Minibinder designs against a putative transmembrane protein from Burkholderiaceae

Target sequence: MKQQDIKVGCIYTDGKAGLRRVTAAGPEYKLYDSQEETDCLQYEVVTSAAAGSVVERGKSVDGKPLAHSTRQSFAAWAKAEVPADQLEQKVAEFGAKRVKLTPPQATLMRTFDPADELKTGTHWCCEPDELRPARACQDKGLLAIDGEPGRGEHFEVKLTLLGIEVVRLMTTGVTVPA

Starting binder: MSERERHRVWAFQLLLRGLRLYLESGGDPDVLRHRRRRYRRFVRRHGLPEEHPFPEADDPDDVRRYYYYLRARAR

Here is the predicted structure of the unmutated complex.
Amino acid sequence: MKQQDIKVGCIYTDGKAGLRRVTAAGPEYKLYDSQEETDCLQYEVVTSAAAGSVVERGKSVDGKPLAHSTRQSFAAWAKAEVPADQLEQKVAEFGAKRVKLTPPQATLMRTFDPADELKTGTHWCCEPDELRPARACQDKGLLAIDGEPGRGEHFEVKLTLLGIEVVRLMTTGVTVPA
Amino acid sequence: MSERERHRVWAFQLLLRGLRLYLESGGDPDVLRHRRRRYRRFVRRHGLPEEHPFPEADDPDDVRRYYYYLRARAR
């Protein structure tokens, strides 16, 4: 992107797996003391492609890594701005690619309708023998089980944004696990 | 929503799910038979009318047409 398009308070993506929020700007955000470039940024790492790919320079109020960059380097990394109301959806889209499912979990997730027809408020009926894989999927943040199902009872689940994106990947031919 | 209405919604969801799994299997007759059995057991357990029959015939083209017919009307 152009350097002038990089603004404090805004969110940017590399179009792959990275999401960064610019939190501040100033010469205090140099990467090293002898650096001549003074147009520098502090940013919060919302998501990144690889663990430890950034030199951590503290934690945000949300506990996420903070890092430093020149504006020039940041603009070279950035492909697009992400509107704040789309952040959760983008986090789910990138996160879904890293989710790994056991065969029973994949079998359960495949039973939901195509994610582009799923609404976040929809509850789905599950078979009684699906409770164990449903709990495992819940532990991975893919769905929430309603209440405390009794043994031998059908029960309801509600997919999370992450769960919907996992289902969407399974129905587009990008399989987890394949 | 009453308990009976909830169970009717669940029955319909189990029907659609069974048809989709059969179609995704490439028309495996064992999947059709297995899902039909589960659907009928649920309907019987809860005293529900079989408002939408589960297909008897192992015909993927007929099942596909029925599946999309049901989805279009389910709004």
């Amino acid at each position: 992107m152009k350097q002038q398009d990089i603004k404090v308070g805004c969110i940017y993506t590399d179009g792959k797996a990275g999401l960064r929020r610019v939190t501040a700007a100033g010469p205090e955000y140099k990467l090293y003391d002898s650096q001549e470039e003074t147009d520098c940024l502090q940013y919060e790492v919302v998501t990144s492609a690889a663990a430890g790919s950034v030199v951590e320079r503290g934690k945000s109020v949300d506990g996420k890594p903070l890092a430093h960059s020149t504006r020039q380097s940041f603009a070279a990394w950035a492909k697009a701005e992400v509107p704040a109301d789309q952040l959760e959806q983008k986090v789910a889209e990138f996160g879904a690619k890293r989710v790994k499912l056991t065969p029973p979990q994949a079998t359960l997730m495949r039973t939901f309708d195509p994610a582009d027809e799923l609404k976040t408020g929809t509850h789905w009926c599950c078979e009684p023998d699906e409770l164990r894989p449903a709990r495992a999927c819940q532990d991975k943040g893919l769905l929430a089980i309603d209440g405390e199902p009794g043994r031998g009872e059908h029960f309801e689940v509600k997919l999370t944004l992450l769960g919907i994106e996992v289902v969407r990947l399974m129905t587009t031919g990008v399989t987890v696990p394949a | 929503m009453s308990e009976r209405e909830r169970h009717r919604v669940w029955a319909f969801q189990l029907l659609l799910r069974g048809l989709r799994l059969y179609l995704e299997s490439g028309g495996d007759p064992d999947v059709l038979r297995h899902r039909r059995r589960r659907y009928r057991r649920f309907v019987r357990r809860h005293g529900l009318p079989e408002e939408h029959p589960f297909p008897e015939a192992d015909d993927p083209d007929d099942v596909r047409r029925y599946y999309y017919y049901l989805r279009a009307r389910a709004r």

All structures and binding changes described here were computed, and none was confirmed by experiment.

1. W10F and Q13H, both in helix 1 of the starting binder, were predicted to impair binding severely. W10 had rested against target C125, H154 and E156 and hydrogen-bonded to E156, while Q13 had hydrogen-bonded to the target backbone at H123 and C125. The variant could not be placed reliably. Phenylalanine lacks the indole NH, and histidine cannot easily copy glutamine's bonding geometry, so either substitution may have been responsible.

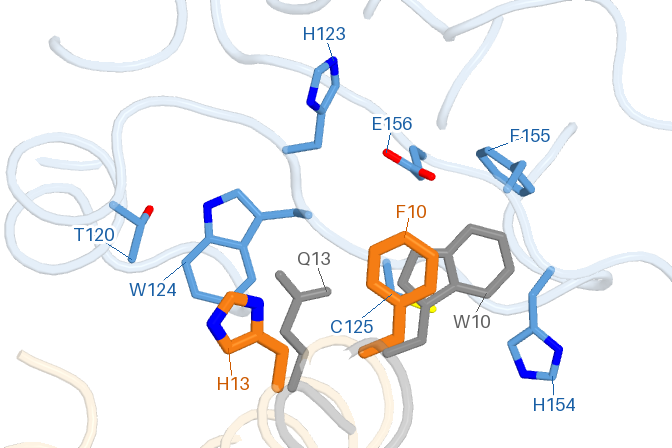
Binder W10F and Q13H near target H123, C125, H154 and E156, with old side chains gray, new ones orange and target residues blue. The close-ups each come from a single predicted structure, whose polar contacts are dashed; the text counts only contacts that most of the models share.

2. With W10A in helix 1 and R71V in helix 3, the design ranked far lower than the start. No dependable model of the complex emerged. Binder R71 had made no consistent contact with the target, so removing the ring and hydrogen bond of W10 was the likelier cause, although this was not tested alone.

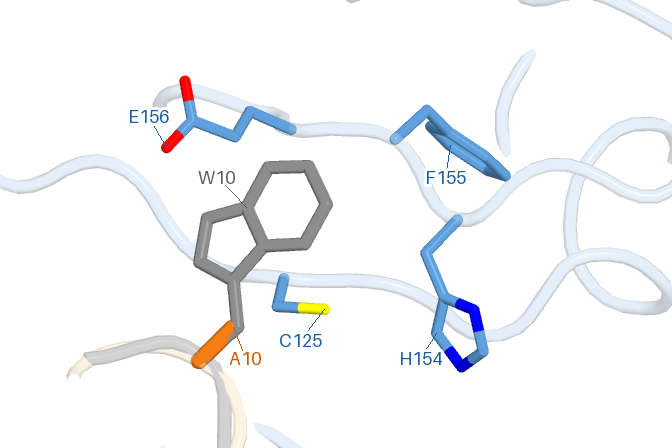
Binder W10A, overlaid on the earlier design's pose, beside target C125, H154 and E156.

3. Computed binding went down from the start with E24Y in helix 1 and F42P in helix 2. Binder E24 had only grazed target R110, whereas Y24 lay against target P177. Binder position 42, however, lost its contact with target H154. Proline also tends to disrupt helices, and these costs may have masked any benefit from the tyrosine. The start remained the best design so far.

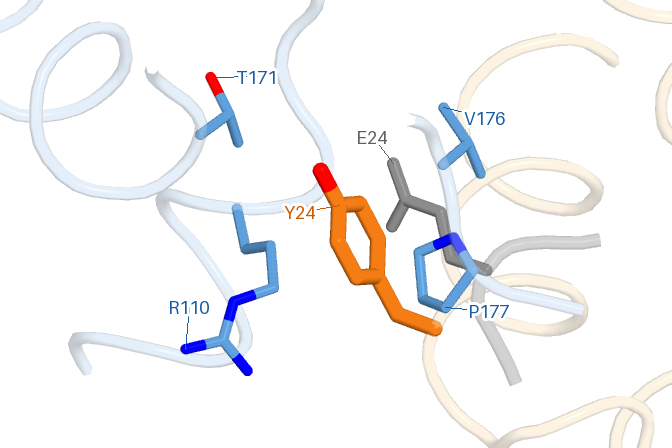
Binder E24Y with target R110, T171, V176 and P177.

4. The helix 1 substitutions R17Q and E24W were expected to enhance affinity over the start. Q17 kept the arginine's contact with target T111 and its hydrogen bond to the C125 backbone. It gave up the salt bridge to target E130, which binder R35 picked up. W24 spread across target R110, M170, T171 and V174. Covering that largely uncharged patch with a broad ring plausibly explained the gain, though the substitutions were not separated. Both were carried forward.

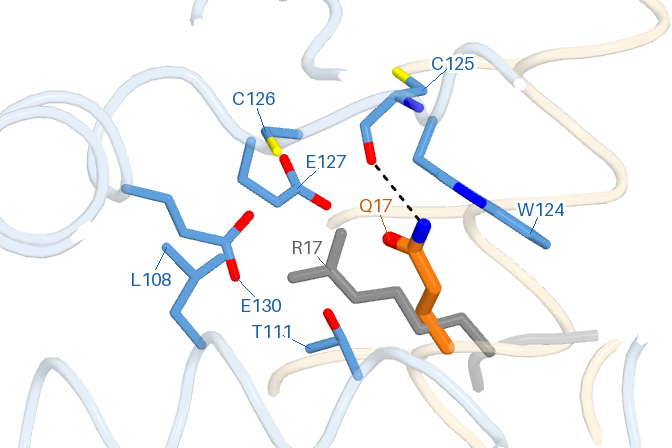
Binder R17Q among target T111, W124, C125 and E130.

5. W24Q, together with R64M in helix 3, ranked far lower than design 4, now the best design so far. The substitutions removed the ring that had covered target R110, M170, T171 and V174, and the arginine that had touched target P177. The binder's position became uncertain. A smaller, polar glutamine would probably cover the patch poorly, but R64M may have contributed.

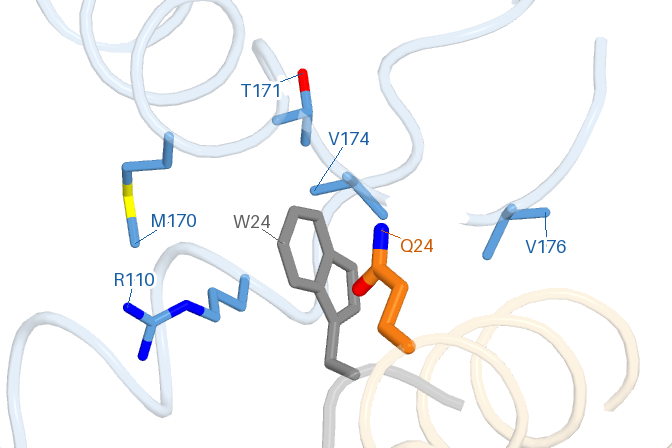
Binder W24Q with target R110, M170, T171 and V174.

6. Pairing W24A with Y68R in helix 3 was expected to reduce affinity sharply relative to design 4. Again there was no trustworthy bound structure. Binder Y68 had only brushed target V176 and P177, which pointed to the loss of the large W24 surface as the more probable cause.

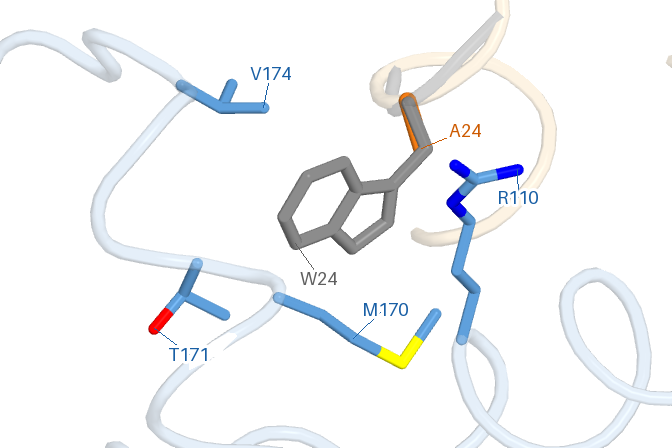
Binder W24A, superimposed on the earlier design's pose, near target R110, M170, T171 and V174.

7. Q17R in helix 1 and Y67R in helix 3 were predicted to improve binding over design 4. The restored R17 kept the hydrogen bond to the target's C125 backbone, regained the E130 salt bridge, hydrogen-bonded to T111 and lay along F112, W124 and C126. At binder position 67, a hydrogen bond to target D113 became a salt bridge. Both arginines thus met acidic partners, and either could have helped. This became the best design so far.

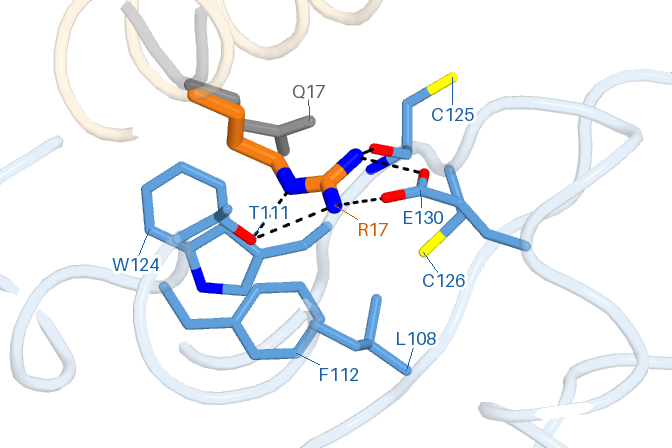
Binder Q17R among target T111, F112, W124, C125 and E130.

8. Computed binding went down steeply from design 7 with F42N in helix 2 and A74K in helix 3. F42 had leaned on target H154, which N42 scarcely reached. K74 formed a salt bridge with target D113, but binder R71 lost its own bridge to that residue. The design therefore seemed to sacrifice aromatic packing while merely exchanging one charge pair for another.

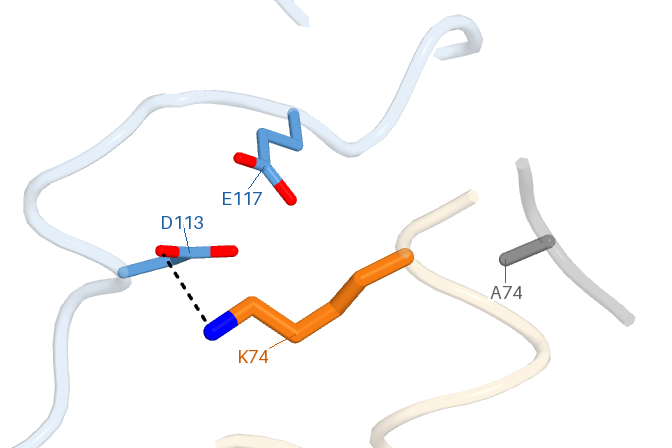
Binder A74K near target D113 and E117, with the old binder overlaid on the new pose.

9. The design carrying R17P and R71T ranked far lower than design 7. Neither new residue held a stable contact, so the R17 network around target T111, C125 and E130 disappeared, along with the bridge from R71 to target D113. The binder also sat differently on the target. Proline lacks a backbone NH and may have distorted helix 1 as well.

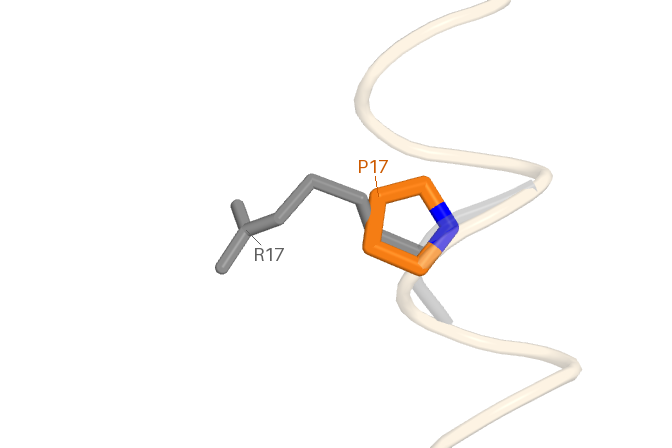
Binder R17P, with the old binder overlaid on the new pose and no target residue near enough to draw.

10. With L21A in helix 1 and R67Y in helix 3, computed binding went up from design 7. A21 only skimmed target T111, where leucine had packed. Y67 replaced the salt bridge to target D113 with a hydrogen bond and also touched target V176. Elsewhere, binder L16, L23 and W24 gained contacts with target W124, V176 and P177, respectively. The small alanine may have let helix 1 settle more snugly, or the tyrosine may have helped hold the target's C-terminal loop. Both substitutions were kept.

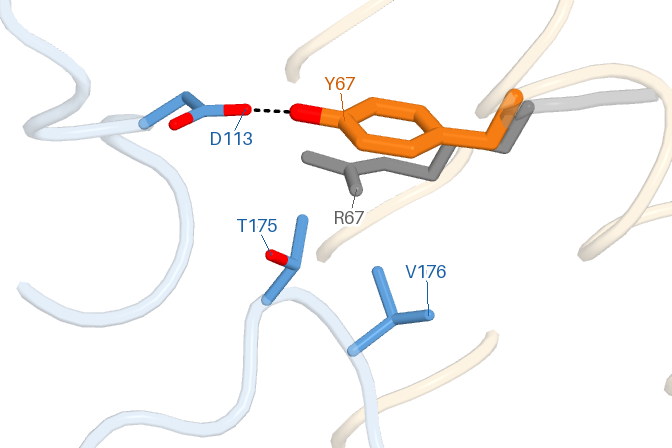
Binder R67Y beside target D113, T175 and V176.

11. R20I in helix 1 and R64F in helix 3 were predicted to impair binding compared with design 10, the best design so far. R20 had formed a salt bridge with target D113 and hydrogen bonds to the backbone of R110 and T175, while R64 had bonded to the target backbone at P177 and A178. I20 still touched target T111 and D113, and F64 touched V176, but the polar links were gone. Nonpolar packing apparently could not replace them at these loops.

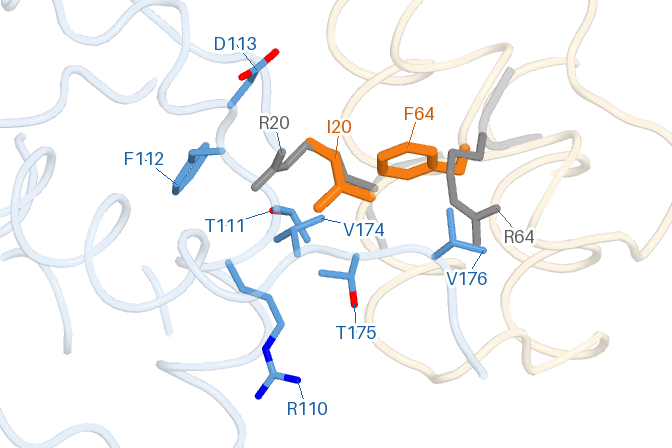
Binder R20I and R64F with target R110, T111, D113, T175 and V176.

12. A large reduction in affinity from design 10 was predicted for R17L with A21T, both in helix 1. The variant had no well-defined placement. A leucine side chain can supply neither the hydrogen bonds R17 made to target T111 and C125 nor its salt bridge to target E130. That loss probably mattered more than the change at A21, which had little contact.

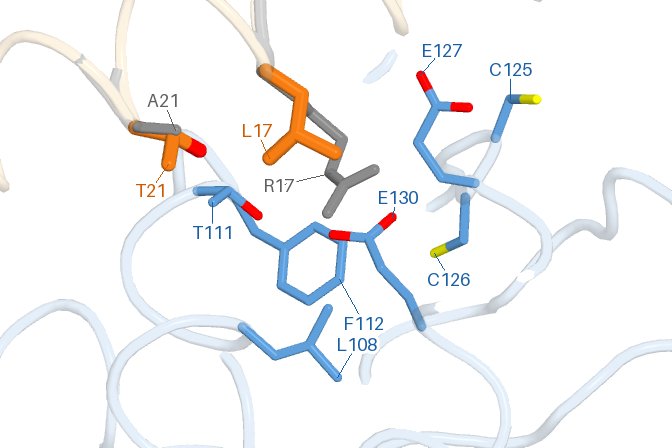
Binder R17L and A21T, overlaid on the earlier design's pose, near target T111, C125 and E130.

13. Q13R combined with R17H also ranked far lower than design 10. The original residues, a turn apart on helix 1, had together gripped the backbone of the target strand at H123 and C125. The new contacts could not be modelled with confidence. A longer side chain at 13 and a shorter, mostly neutral one at 17 presumably fitted that backbone poorly.

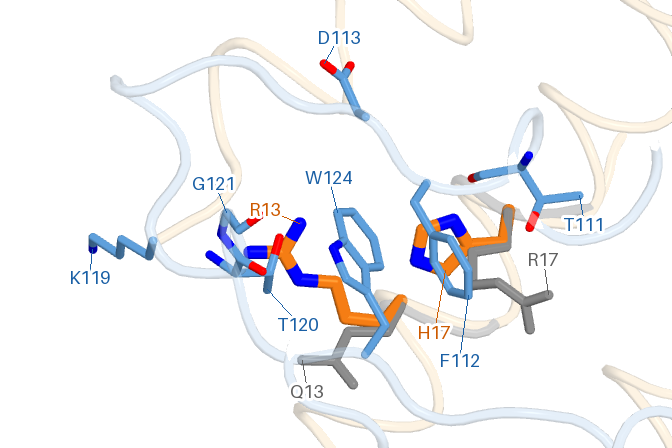
Binder Q13R and R17H, superimposed on the earlier design's pose, near target T111, F112, T120 and W124.

14. R17K and W24A were expected to reduce affinity relative to design 10. K17 preserved the salt bridge to target E130 and the hydrogen bond to T111, but not the bond to the C125 backbone. A24 retained target R110 while losing T171, V176 and P177. Lysine appeared to be a partial stand-in for arginine, and alanine too small to span the patch.

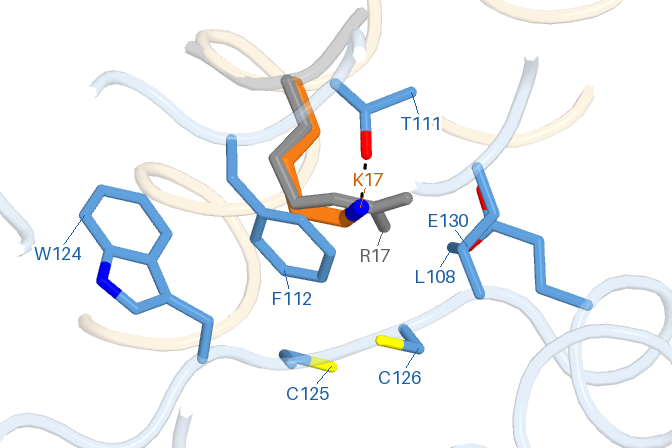
Binder R17K among target T111, W124, C125 and E130.

15. When R17K was paired with W24L, the design again ranked lower than design 10. Here K17 kept its links to target E130 and the C125 backbone but lacked the T111 hydrogen bond. L24 contacted target R110, T171 and V174 without reaching V176 or P177, and binder R20 lost its salt bridge to target D113. Preserving charge at 17 and hydrophobicity at 24 was seemingly not enough, although the cost could not be assigned to either.

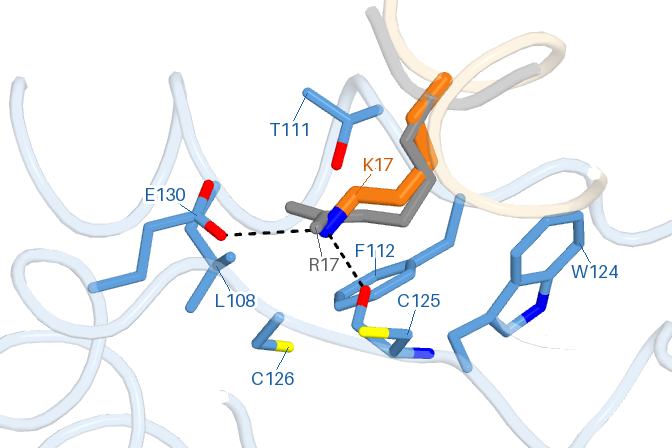
Binder R17K with target T111, F112, W124, C125 and E130.

16. The helix 3 substitutions Y68R and R71K left computed binding about the same as in design 10. Y68 had lain against target T175 and V176, whereas R68 found no regular partner. K71 maintained the salt bridges to target D113 and E117 and added a hydrogen bond to the A178 backbone. The retained charge and new contacts may have offset the lost ring. Neither substitution was adopted.

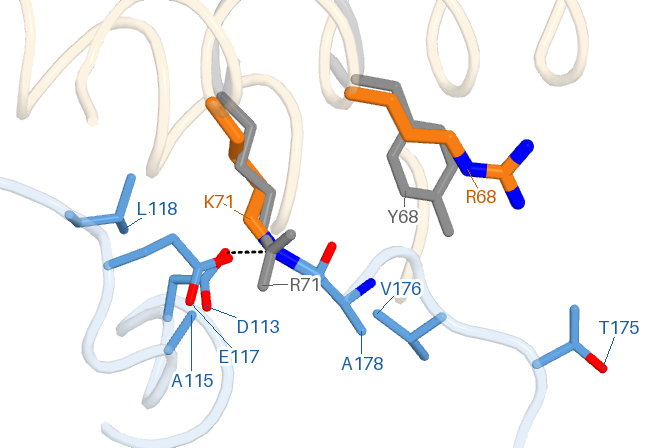
Binder Y68R and R71K near target D113, E117, T175, V176 and A178.

17. R17L with R35M in helix 2 was predicted to impair binding greatly relative to design 10. Both arginines had formed salt bridges with target E130, which neither nonpolar replacement can do, and no reliable complex was obtained. The resemblance to design 12 suggested that leucine suited position 17 poorly, though it was never tried alone.

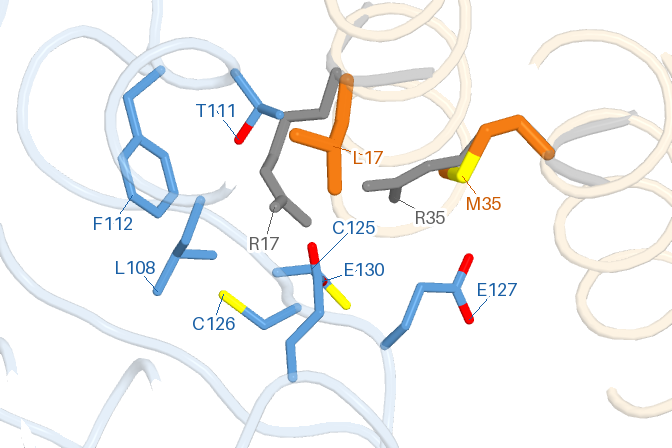
Binder R17L and R35M, overlaid on the earlier design's pose, near target T111, C125, E127 and E130.

18. A21T and L23F, both in helix 1, ranked about level with design 10. Like alanine, T21 hardly touched target T111. F23 kept the leucine's contact with target V176 and extended to P177, while binder W24 shifted from target P177 to M170 and binder R35 lost its bridge to target E130. Gains and losses appeared to cancel, and the substitutions were not kept. The tolerance of T21 here further implicated R17L in design 12.

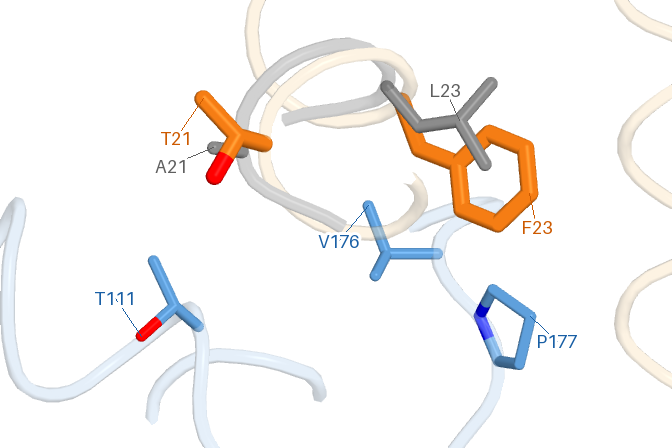
Binder A21T and L23F with target T111, V176 and P177.

Design 10 was the best overall and ranked far higher than the start, with a confidently predicted interface. Because positions 17 and 67 had returned to their starting residues, its only net substitutions were L21A and E24W.

Final binder: MSERERHRVWAFQLLLRGLRAYLWSGGDPDVLRHRRRRYRRFVRRHGLPEEHPFPEADDPDDVRRYYYYLRARAR

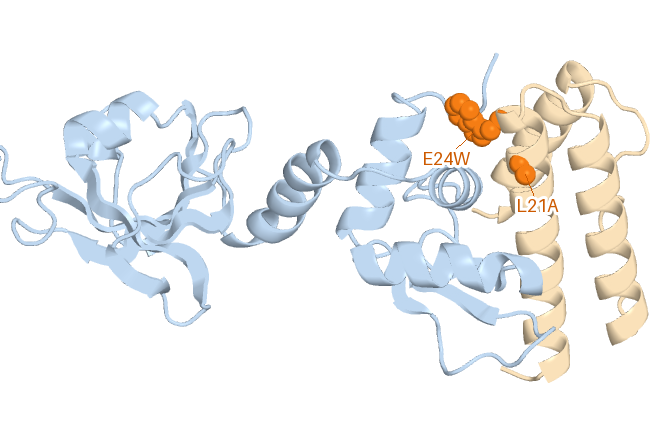
The final complex, with the target pale blue, the binder pale orange and side chains that differ from the start shown as orange spheres.

Every design changed two positions, so preferences for individual residues remained inferences. The predictions favored a binder whose helix 1 combined packing with well-placed hydrogen bonds: W10 against target C125, H154 and E156, Q13 along the target's H123–C125 backbone, R17 reaching target T111, C125 and E130, and R20 engaging target D113 and nearby backbone. They also favored tryptophan at binder position 24, spanning target R110, T171 and the C-terminal loop. Alanine or threonine was acceptable at binder position 21, and leucine or phenylalanine at 23.

Around that helix, the favored arrangement placed binder F42 against target H154, and binder R35 and R38 opposite target E130 and E127. Binder R64 and Y67 held the target's C-terminal loop, and arginine or lysine at 71 met target D113 and E117. The predictions argued against shrinking the binder's aromatic residues at 10, 24 and 42, making positions 17, 20 or 64 nonpolar, and putting proline into the contacting helices.